# Fitting a minibinder to ribosomal protein uL23

This site on large ribosomal subunit protein uL23 poses a mixed chemical problem. Aromatic and aliphatic side chains form a greasy patch, while charged groups and exposed backbone line its border. A binder has to cover the patch without stranding those polar groups away from water.

Target sequence: MAKENDKKAEEKTKLPAKEAKPKEVKSAKPAKKKQEKEIPKADAKAVSDAFDIVKFVLMTEKSIRMVESQNKLVFIVNRSSKRNQIRKSIEHAFGSPVSGISIVIDQSGRKKAFVKFSNPGAAGDIAIKLGVI

Starting binder, an 87-residue minibinder: EEEEEEEEEELEEELLEEMMEEIEEMYREIMGEEIPEELKKKIKRRFKKMREDLGEPVSYSELAFYFYNFINYIKQLLLQLKRRRNQ

In silico complex, binder last:
């Protein structure tokens, strides 16, 4: 019987927290749907359009260092996206004004957007929200 | 002969299912309605293409990390959408 039942003591199930989400606790607060009855599809489309531009956040050591040193985040974006589309998507997603965007196409053909934020420390706050740091 | 690949593929499918379930729950919690099927399919397609979009091989743990970062990005989009609706 010594099967080392203690192997799960360290991982403690980092993932199961979501399936243990109580299903009935939701009844406590149906945030008034403020006329969502009118355009529920518009909300889904806005989300879909916004994340069509951003593919993911680049998480190399160099790009993460830019967060602290330059208040910048590096995003891999859709090749067809333009500077204004990228700025709007980022500002929409995080609610932080962007002061500048530099665009580079790397050797593998990925479009990189180096996004500098206007507010000091904003890139760090956003990196924490994304789980990059 | 392909047991190693079968196990990794099965783990990635389980990861995908877990991420989709988390997104559905998150969307419901934030927006107060079920996620539209078209948006759900689009997100699932993005997850399936994640390795291709990364452009280099990544481990299962790294892939899961990128999935979670993408979910957090969607979460921020939804939260901002809700704030504008409440103003």
């Amino acid at each position: 019987m010594a099967k080392e039942n203690d192997k799960k003591a360290e991982e403690k199930t980092k993932l199961p927290a979501k399936e243990a989400k109580p299903k009935e606790v939701k009844s406590a607060k149906p945030a008034k749907k403020k006329q969502e009855k009118e355009i529920p599809k518009a909300d889904a489309k806005a989300v879909s359009d916004a994340f069509d531009i951003v593919k993911f956040v680049l998480m190399t050591e160099k790009s993460i260092r830019m967060v602290e040193s330059q208040n910048k985040l590096v995003f891999i974006v859709n090749r067809s996206s333009k500077r204004n589309q990228i700025r709007k998507s980022i500002e929409h997603a995080f609610g932080s004004p962007v002061s500048g965007i530099s665009i580079v196409i790397d050797q593998s053909g990925r479009k990189k957007a180096f996004v500098k934020f206007s507010n000091p420390g904003a890139a760090g706050d956003i990196a924490i929200k994304l789980g990059v740091i | 002969e392909e047991e190693e690949e079968e196990e990794e593929e099965e783990l990635e499918e389980e990861l995908l299912e877990e991420m989709m379930e988390e997104i559905e729950e998150m969307y419901r919690e934030i927006m107060g309605e079920e996620i539209p099927e078209e948006l759900k399919k689009k997100i699932k397609r993005r997850f399936k293409k994640m390795r291709e979009d990364l452009g280099e091989p990544v481990s299962y743990s790294e892939l899961a990390f990128y999935f979670y970062n993408f979910i957090n990005y969607i979460k921020q989009l939804l939260l901002q959408l809700k704030r504008r609706r409440n103003q």

All structures here are computed models, and the binding outcomes are predictions drawn from them, not measurements.

At the start, the binder's helices 2 and 3 meet around target F51, and helix 3 stretches from target M59 past F94 to D43. Changes always refer to binder residues, and each design is compared with the parent, the best design so far.

## Helices 1 and 2

The E25H+R46W substitutions are predicted to reduce affinity for the target. Binder E25, in helix 1, has no steady target contact, but R46, in helix 2, lies against target F51 and hydrogen bonds to the backbone of F51, V54 and K55. Tryptophan cannot reproduce arginine's fan of hydrogen-bond donors, a likely cause, though the variant has no reliable pose to inspect.

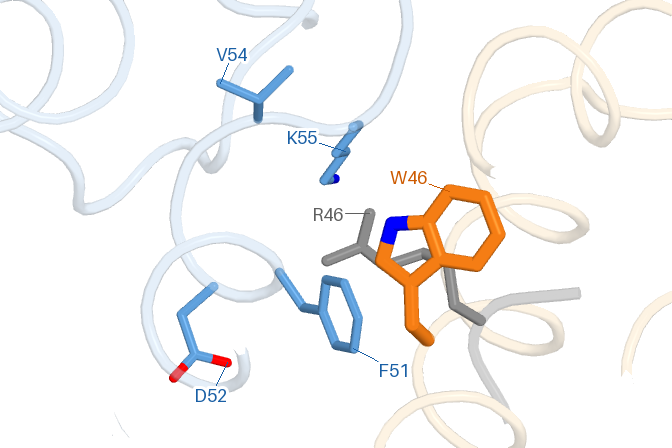
R46W beside target F51, D52, V54 and K55, with the old side chain gray, the new one orange and target residues blue. Throughout, dashed lines are the polar contacts of just the one model drawn; the description keeps to bonds found in a majority of the models.

What M31L+I43L does to predicted binding is essentially nothing. In helix 2, leucine at 43 rests on target F51 as isoleucine did. In helix 1, position 31 loses its contact with target D43, and binder L81 also leaves target A46. These contacts seem to matter little here, and the parent stays.

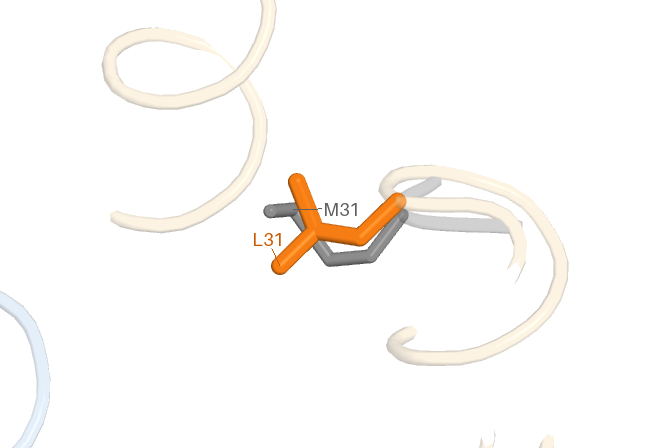
M31L, with the old binder overlaid on the new pose and no target residue near enough to draw.

## Helix 3 and the hydrophobic patch

R46G+Y68S+Y73M+L81V makes predicted binding far weaker. Glycine removes the side chain that bonds to the target backbone from position 46. In helix 3, Y73 had covered target F51, V54, A93 and F94 and bonded to the backbone of A50, L81 had touched target D43, A46 and V47, and Y68 had no steady contact. Without a dependable pose, the blame cannot be divided.

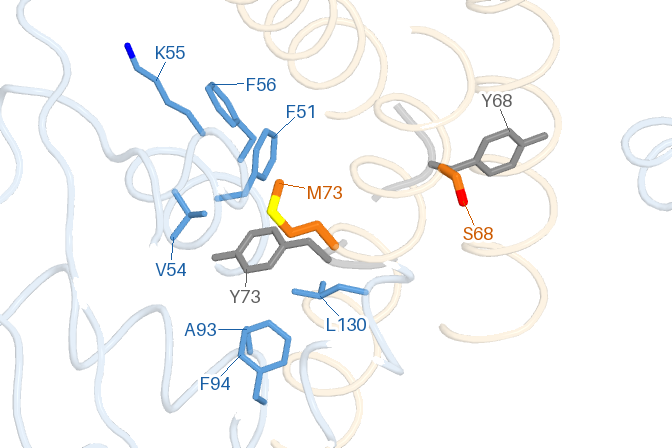
Y73M and Y68S placed on the parent's pose, with target F51, V54, K55, F56, A93, F94 and L130.

In terms of predicted binding, Y73M+I74F+L77I+L81V is an improvement, and it becomes the parent. M73 gives up tyrosine's hydrogen bond but fits among target F51, V54, F94 and L130. F74 reaches target V47 and F51, where isoleucine made no steady contact. I77 adds target V47 to A50, F51 and A93, while V81 keeps leucine's partners. The pose shifts, drawing binder L39 and I43 off target F51.

Fuller nonpolar coverage by helix 3 plausibly explains the gain. Since Y73M and L81V are tolerated here, suspicion for the previous loss moves toward R46G or Y68S.

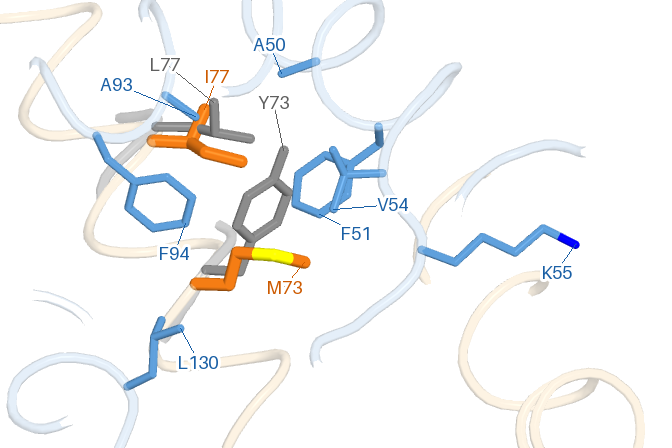
Y73M and L77I among target A50, F51, V54, K55, A93, F94 and L130.

Relative to the parent, I43L+Q76M makes the modelled interaction stronger, and both changes carry forward. L43 restores contact with target F51. In helix 3, Q76 touched target F94 and K129, and methionine extends this to I126 and L130, as suits a flexible, nonpolar chain. I43L was part of a neutral pair earlier, but the pose has since moved, so either change could contribute.

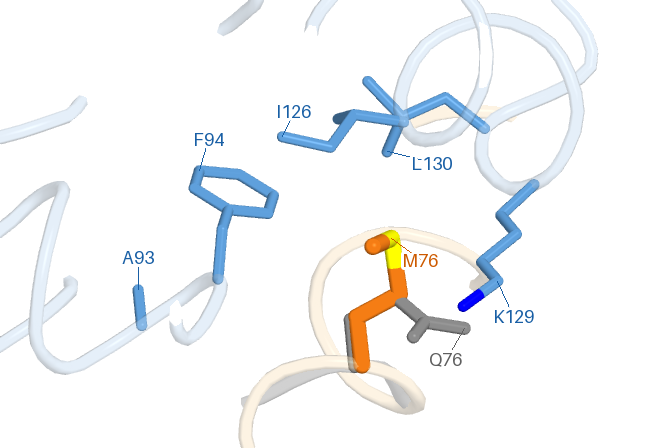
Q76M with target A93, F94, I126, K129 and L130.

## The polar border

The R46Q+L54E+F65Y+R84L substitutions are expected to reduce affinity sharply. Q46 still bonds to the backbone of target F51 but loses V54. At the end of helix 2, E54 trades leucine's contact with target F56 and a backbone hydrogen bond to R110 for a salt bridge with R110. In helix 3, L84 cannot keep arginine's bond to the backbone of target H92, and although Y65 stays on target M59, binder Y66 and N69 leave it. The new salt bridge apparently cannot repay these losses.

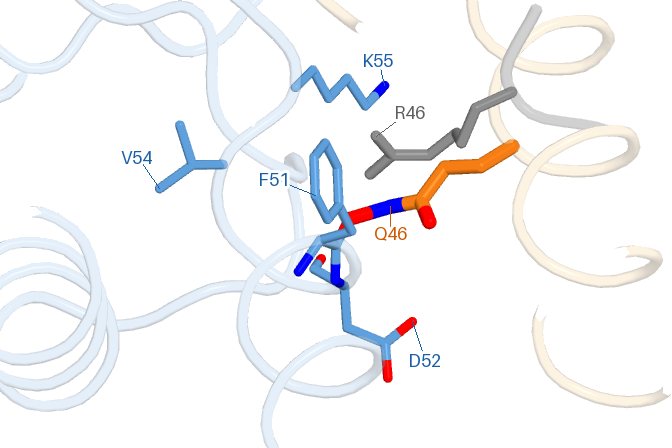
R46Q next to target F51, D52, V54 and K55.

What E33A+F70H does to predicted binding is reduce it. A33, in the loop after helix 1, loses glutamate's contact with target P40. H70, in helix 3, still touches target F51, but binder R46 loses its bond to the backbone of target V54. Histidine is smaller and more polar than phenylalanine, and probably a poorer partner for this aromatic surface.

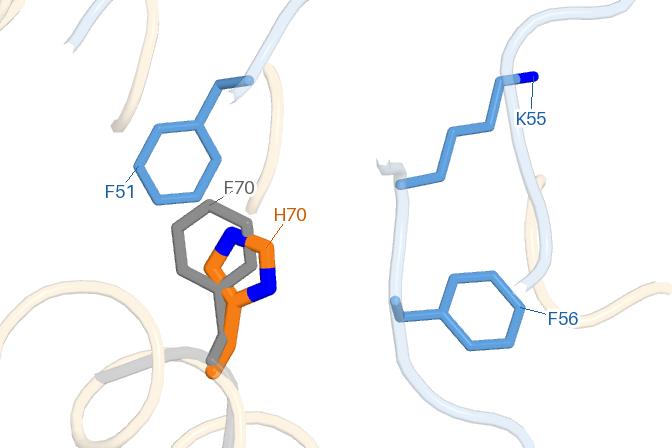
F70H near target F51, K55 and F56.

K42R+Y66N+Q80M+R84V makes expected binding much weaker. In the parent, K42 in helix 2 hydrogen bonds to target S48 and pairs with D52. Along helix 3, Y66 covers target F56 and M59, Q80 touches target A93 and F94, and R84 bonds to the backbone of target H92. Arginine preserves the charge at 42, so losing the ring at 66 or the donor at 84 seems more costly, but no trustworthy pose confirms this.

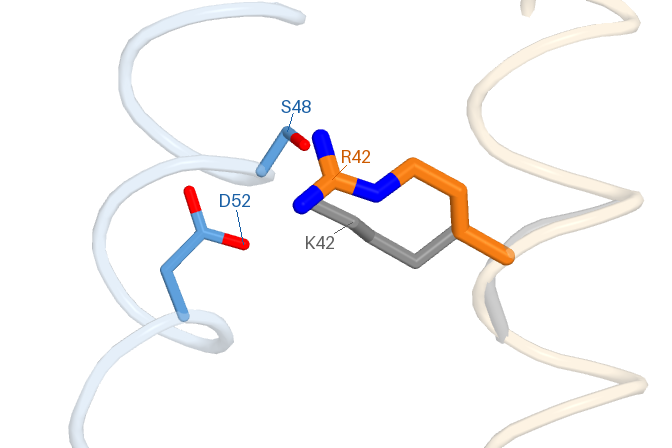
K42R set on the parent's pose beside target S48 and D52.

## The ends of the interface

In terms of modelled binding, E33V+N69A is a step forward, giving a new parent. V33 loses steady contact with target P40. In helix 3, A69 touches target M59 as asparagine did, and binder Y66 gains target L58. Alanine favors helices and spares an amide from sitting against methionine, which may account for the gain.

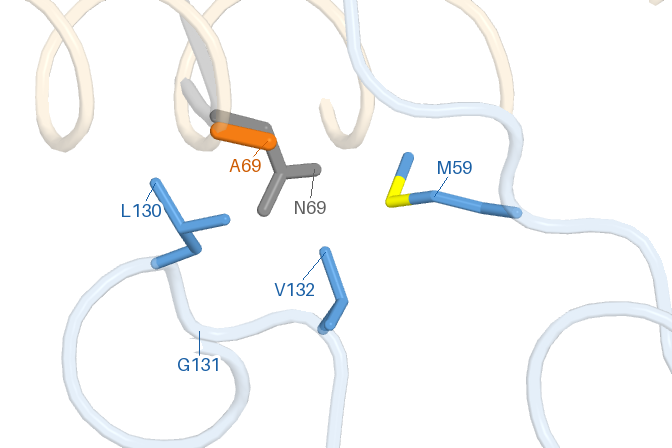
N69A with target M59, L130, G131 and V132.

Relative to the parent, M26I+M31L is predicted to strengthen the interaction, and both helix 1 changes are kept. Position 26 has no steady target contact before or after, and L31 touches target D43 as methionine did. Binder V33 gains target P40, while V81 leaves target V47. These contacts hardly explain the result; altered packing within the binder is one possibility.

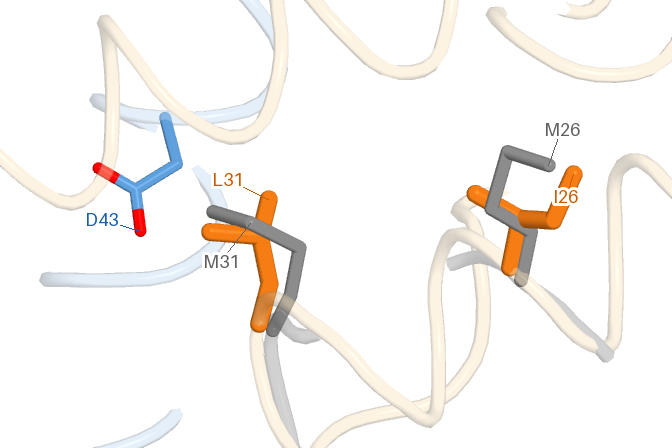
M31L and M26I, with target D43.

The L54W+Y66M+V81Y+R84T substitutions greatly reduce predicted affinity, and the pose becomes uncertain. Bulky rings replace L54, on target F56, and V81, on target D43. Methionine lacks the ring and hydroxyl of Y66, which by now covers target F56, L58 and M59 and bonds to the M59 backbone. Threonine at 84 is probably too short to reach the backbone of target H92. Crowding and lost bonds could both contribute.

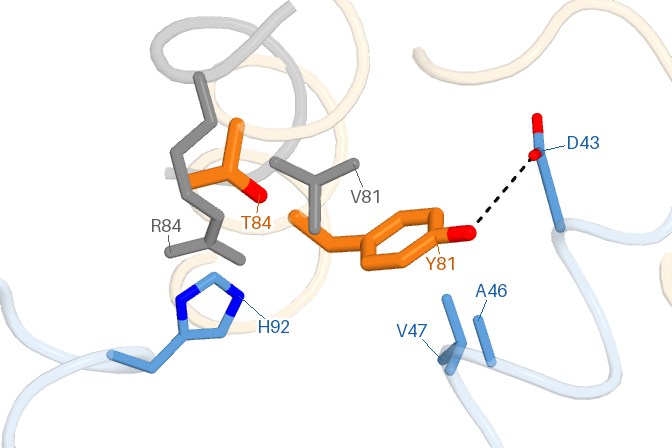
V81Y and R84T near target D43, A46, V47 and H92.

What P36W+Y66R+L78S+R84Q does to computed binding is reduce it severely, again leaving no convincing pose. The loop residue P36 had rested on target A44, and L78, in helix 3, on target V47. Tryptophan removes the loop's rigid proline, serine strips out nonpolar surface, and arginine at 66 brings charge to a greasy spot. Position 84 again loses its arginine, so no single cause stands out.

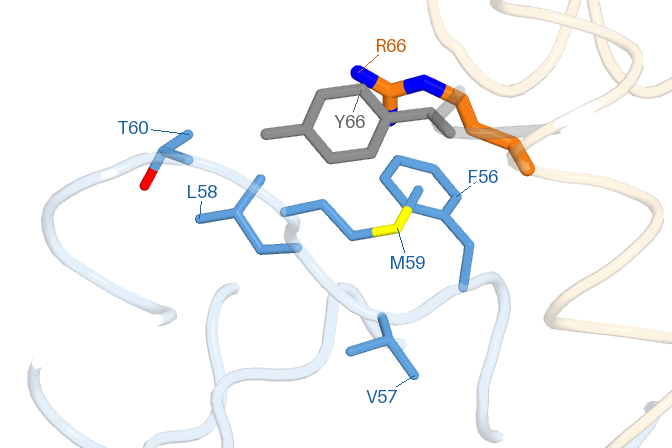
Y66R modelled beside target F56, V57, L58, M59 and T60.

## Side chains facing the target's helix and strand

K42F+V81K makes predicted binding weaker. F42 touches target S48, F51 and D52 but forfeits lysine's hydrogen bonds and salt bridge. K81 adds target A42 and A46 to D43 without forming a salt bridge. Binder V33, P36 and L39 also lose contacts. Covering polar groups without bonding to them is likely a poor trade.

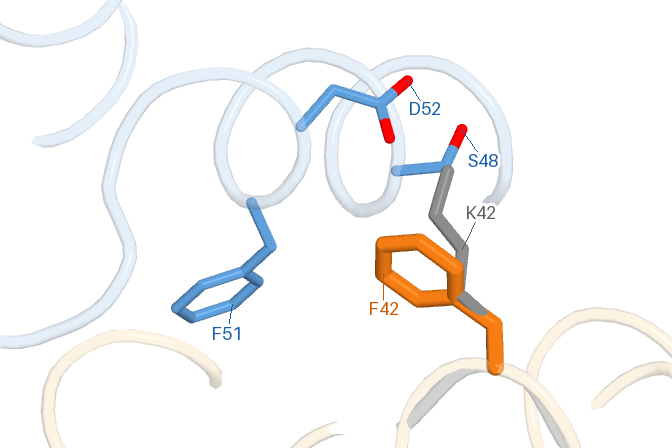
K42F with target S48, F51 and D52, the old binder overlaid on the new pose.

In terms of predicted binding, V33D+L39V is neither a gain nor a loss, so the parent stands. D33 stays on target P40. The shorter V39, in helix 2, keeps target A44 but loses V47 and S48, and binder I77 also leaves target V47. This edge appears forgiving.

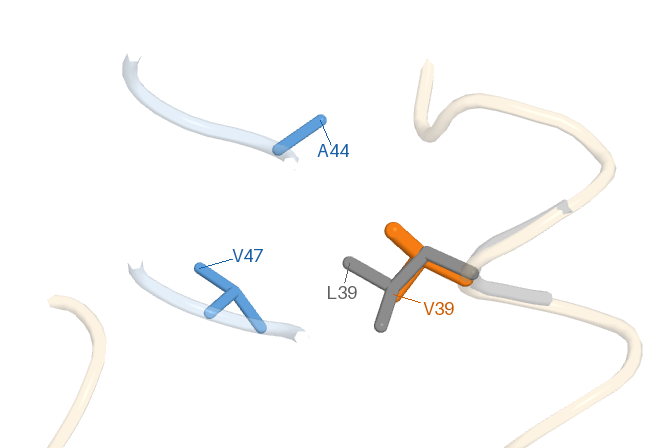
L39V with target A44 and V47, the old binder overlaid on the new pose.

Relative to the parent, L31F+F74W makes the modelled interaction weaker. F31 adds target V47 to D43, and W74 keeps target V47 and F51. Binder F65 and V81 gain contacts, but L43 leaves target F51 and I77 leaves target V47. The larger rings may push well-fitted neighbors aside.

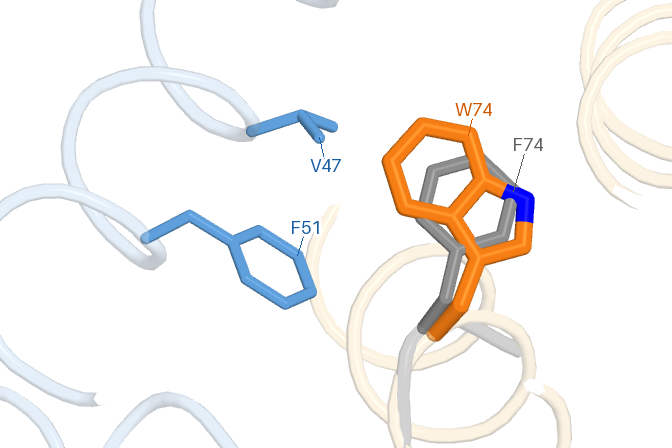
F74W against target V47 and F51, the old binder overlaid on the new pose.

The A69M+Q80V substitutions reduce expected affinity. M69 reaches target F56 and V57 as well as M59, but binder Y66 loses target L58 and V33 loses target P40. V80 touches target F94 as glutamine did. Methionine may crowd Y66, or valine may suit the helix less well.

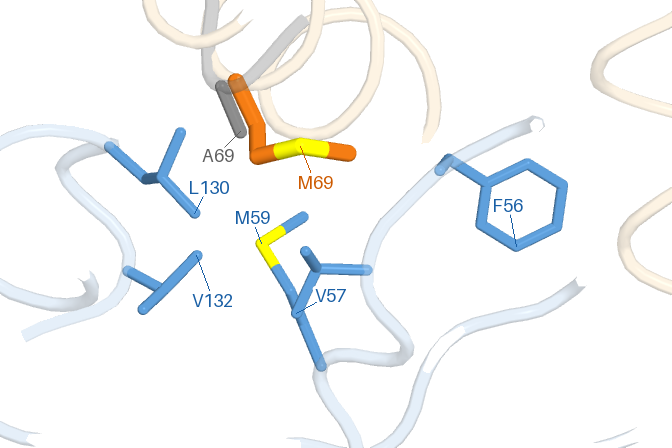
A69M among target F56, V57, M59, L130 and V132.

## What the target wants

The best design overall carries M26I+M31L+E33V+I43L+N69A+Y73M+I74F+Q76M+L77I+L81V. It is predicted to bind far better than the start, with a confidently modelled interface.

Final binder: EEEEEEEEEELEEELLEEMMEEIEEIYREILGVEIPEELKKKLKRRFKKMREDLGEPVSYSELAFYFYAFINMFKMILLQVKRRRNQ

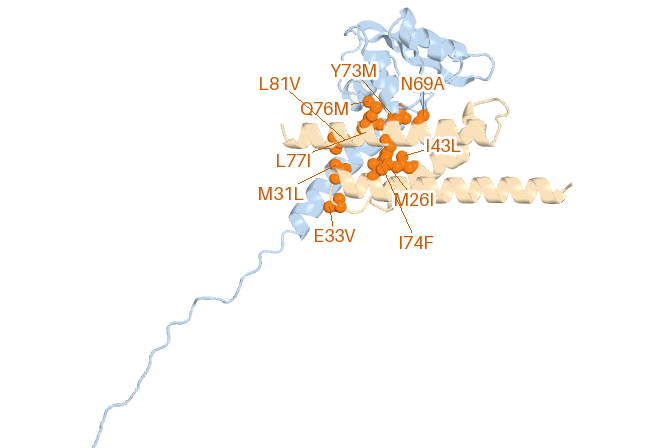
The final complex, with the target pale blue, the binder pale orange and side chains that differ from the start as orange spheres.

The predictions favor close-fitting nonpolar side chains over target V47, F51, F94 and L130: leucine at binder position 43, phenylalanine at 70 and 74, methionine at 73 and 76, and isoleucine at 77. Toward target F56 and M59, they favor L54 and Y66, with a small residue at 69.

At the border, they favor keeping binder K42 for target S48 and D52, R46 for the backbone around target V54, and R84 for the backbone of target H92. Every design replacing one of these fares worse, although always alongside other changes, so individual credit remains an inference.

Binder positions 33 and 39 appear to allow some freedom. The predictions disfavor removing the border's hydrogen-bond donors, putting polar residues on the greasy patch, and adding bulk that gains contacts at a neighbor's expense.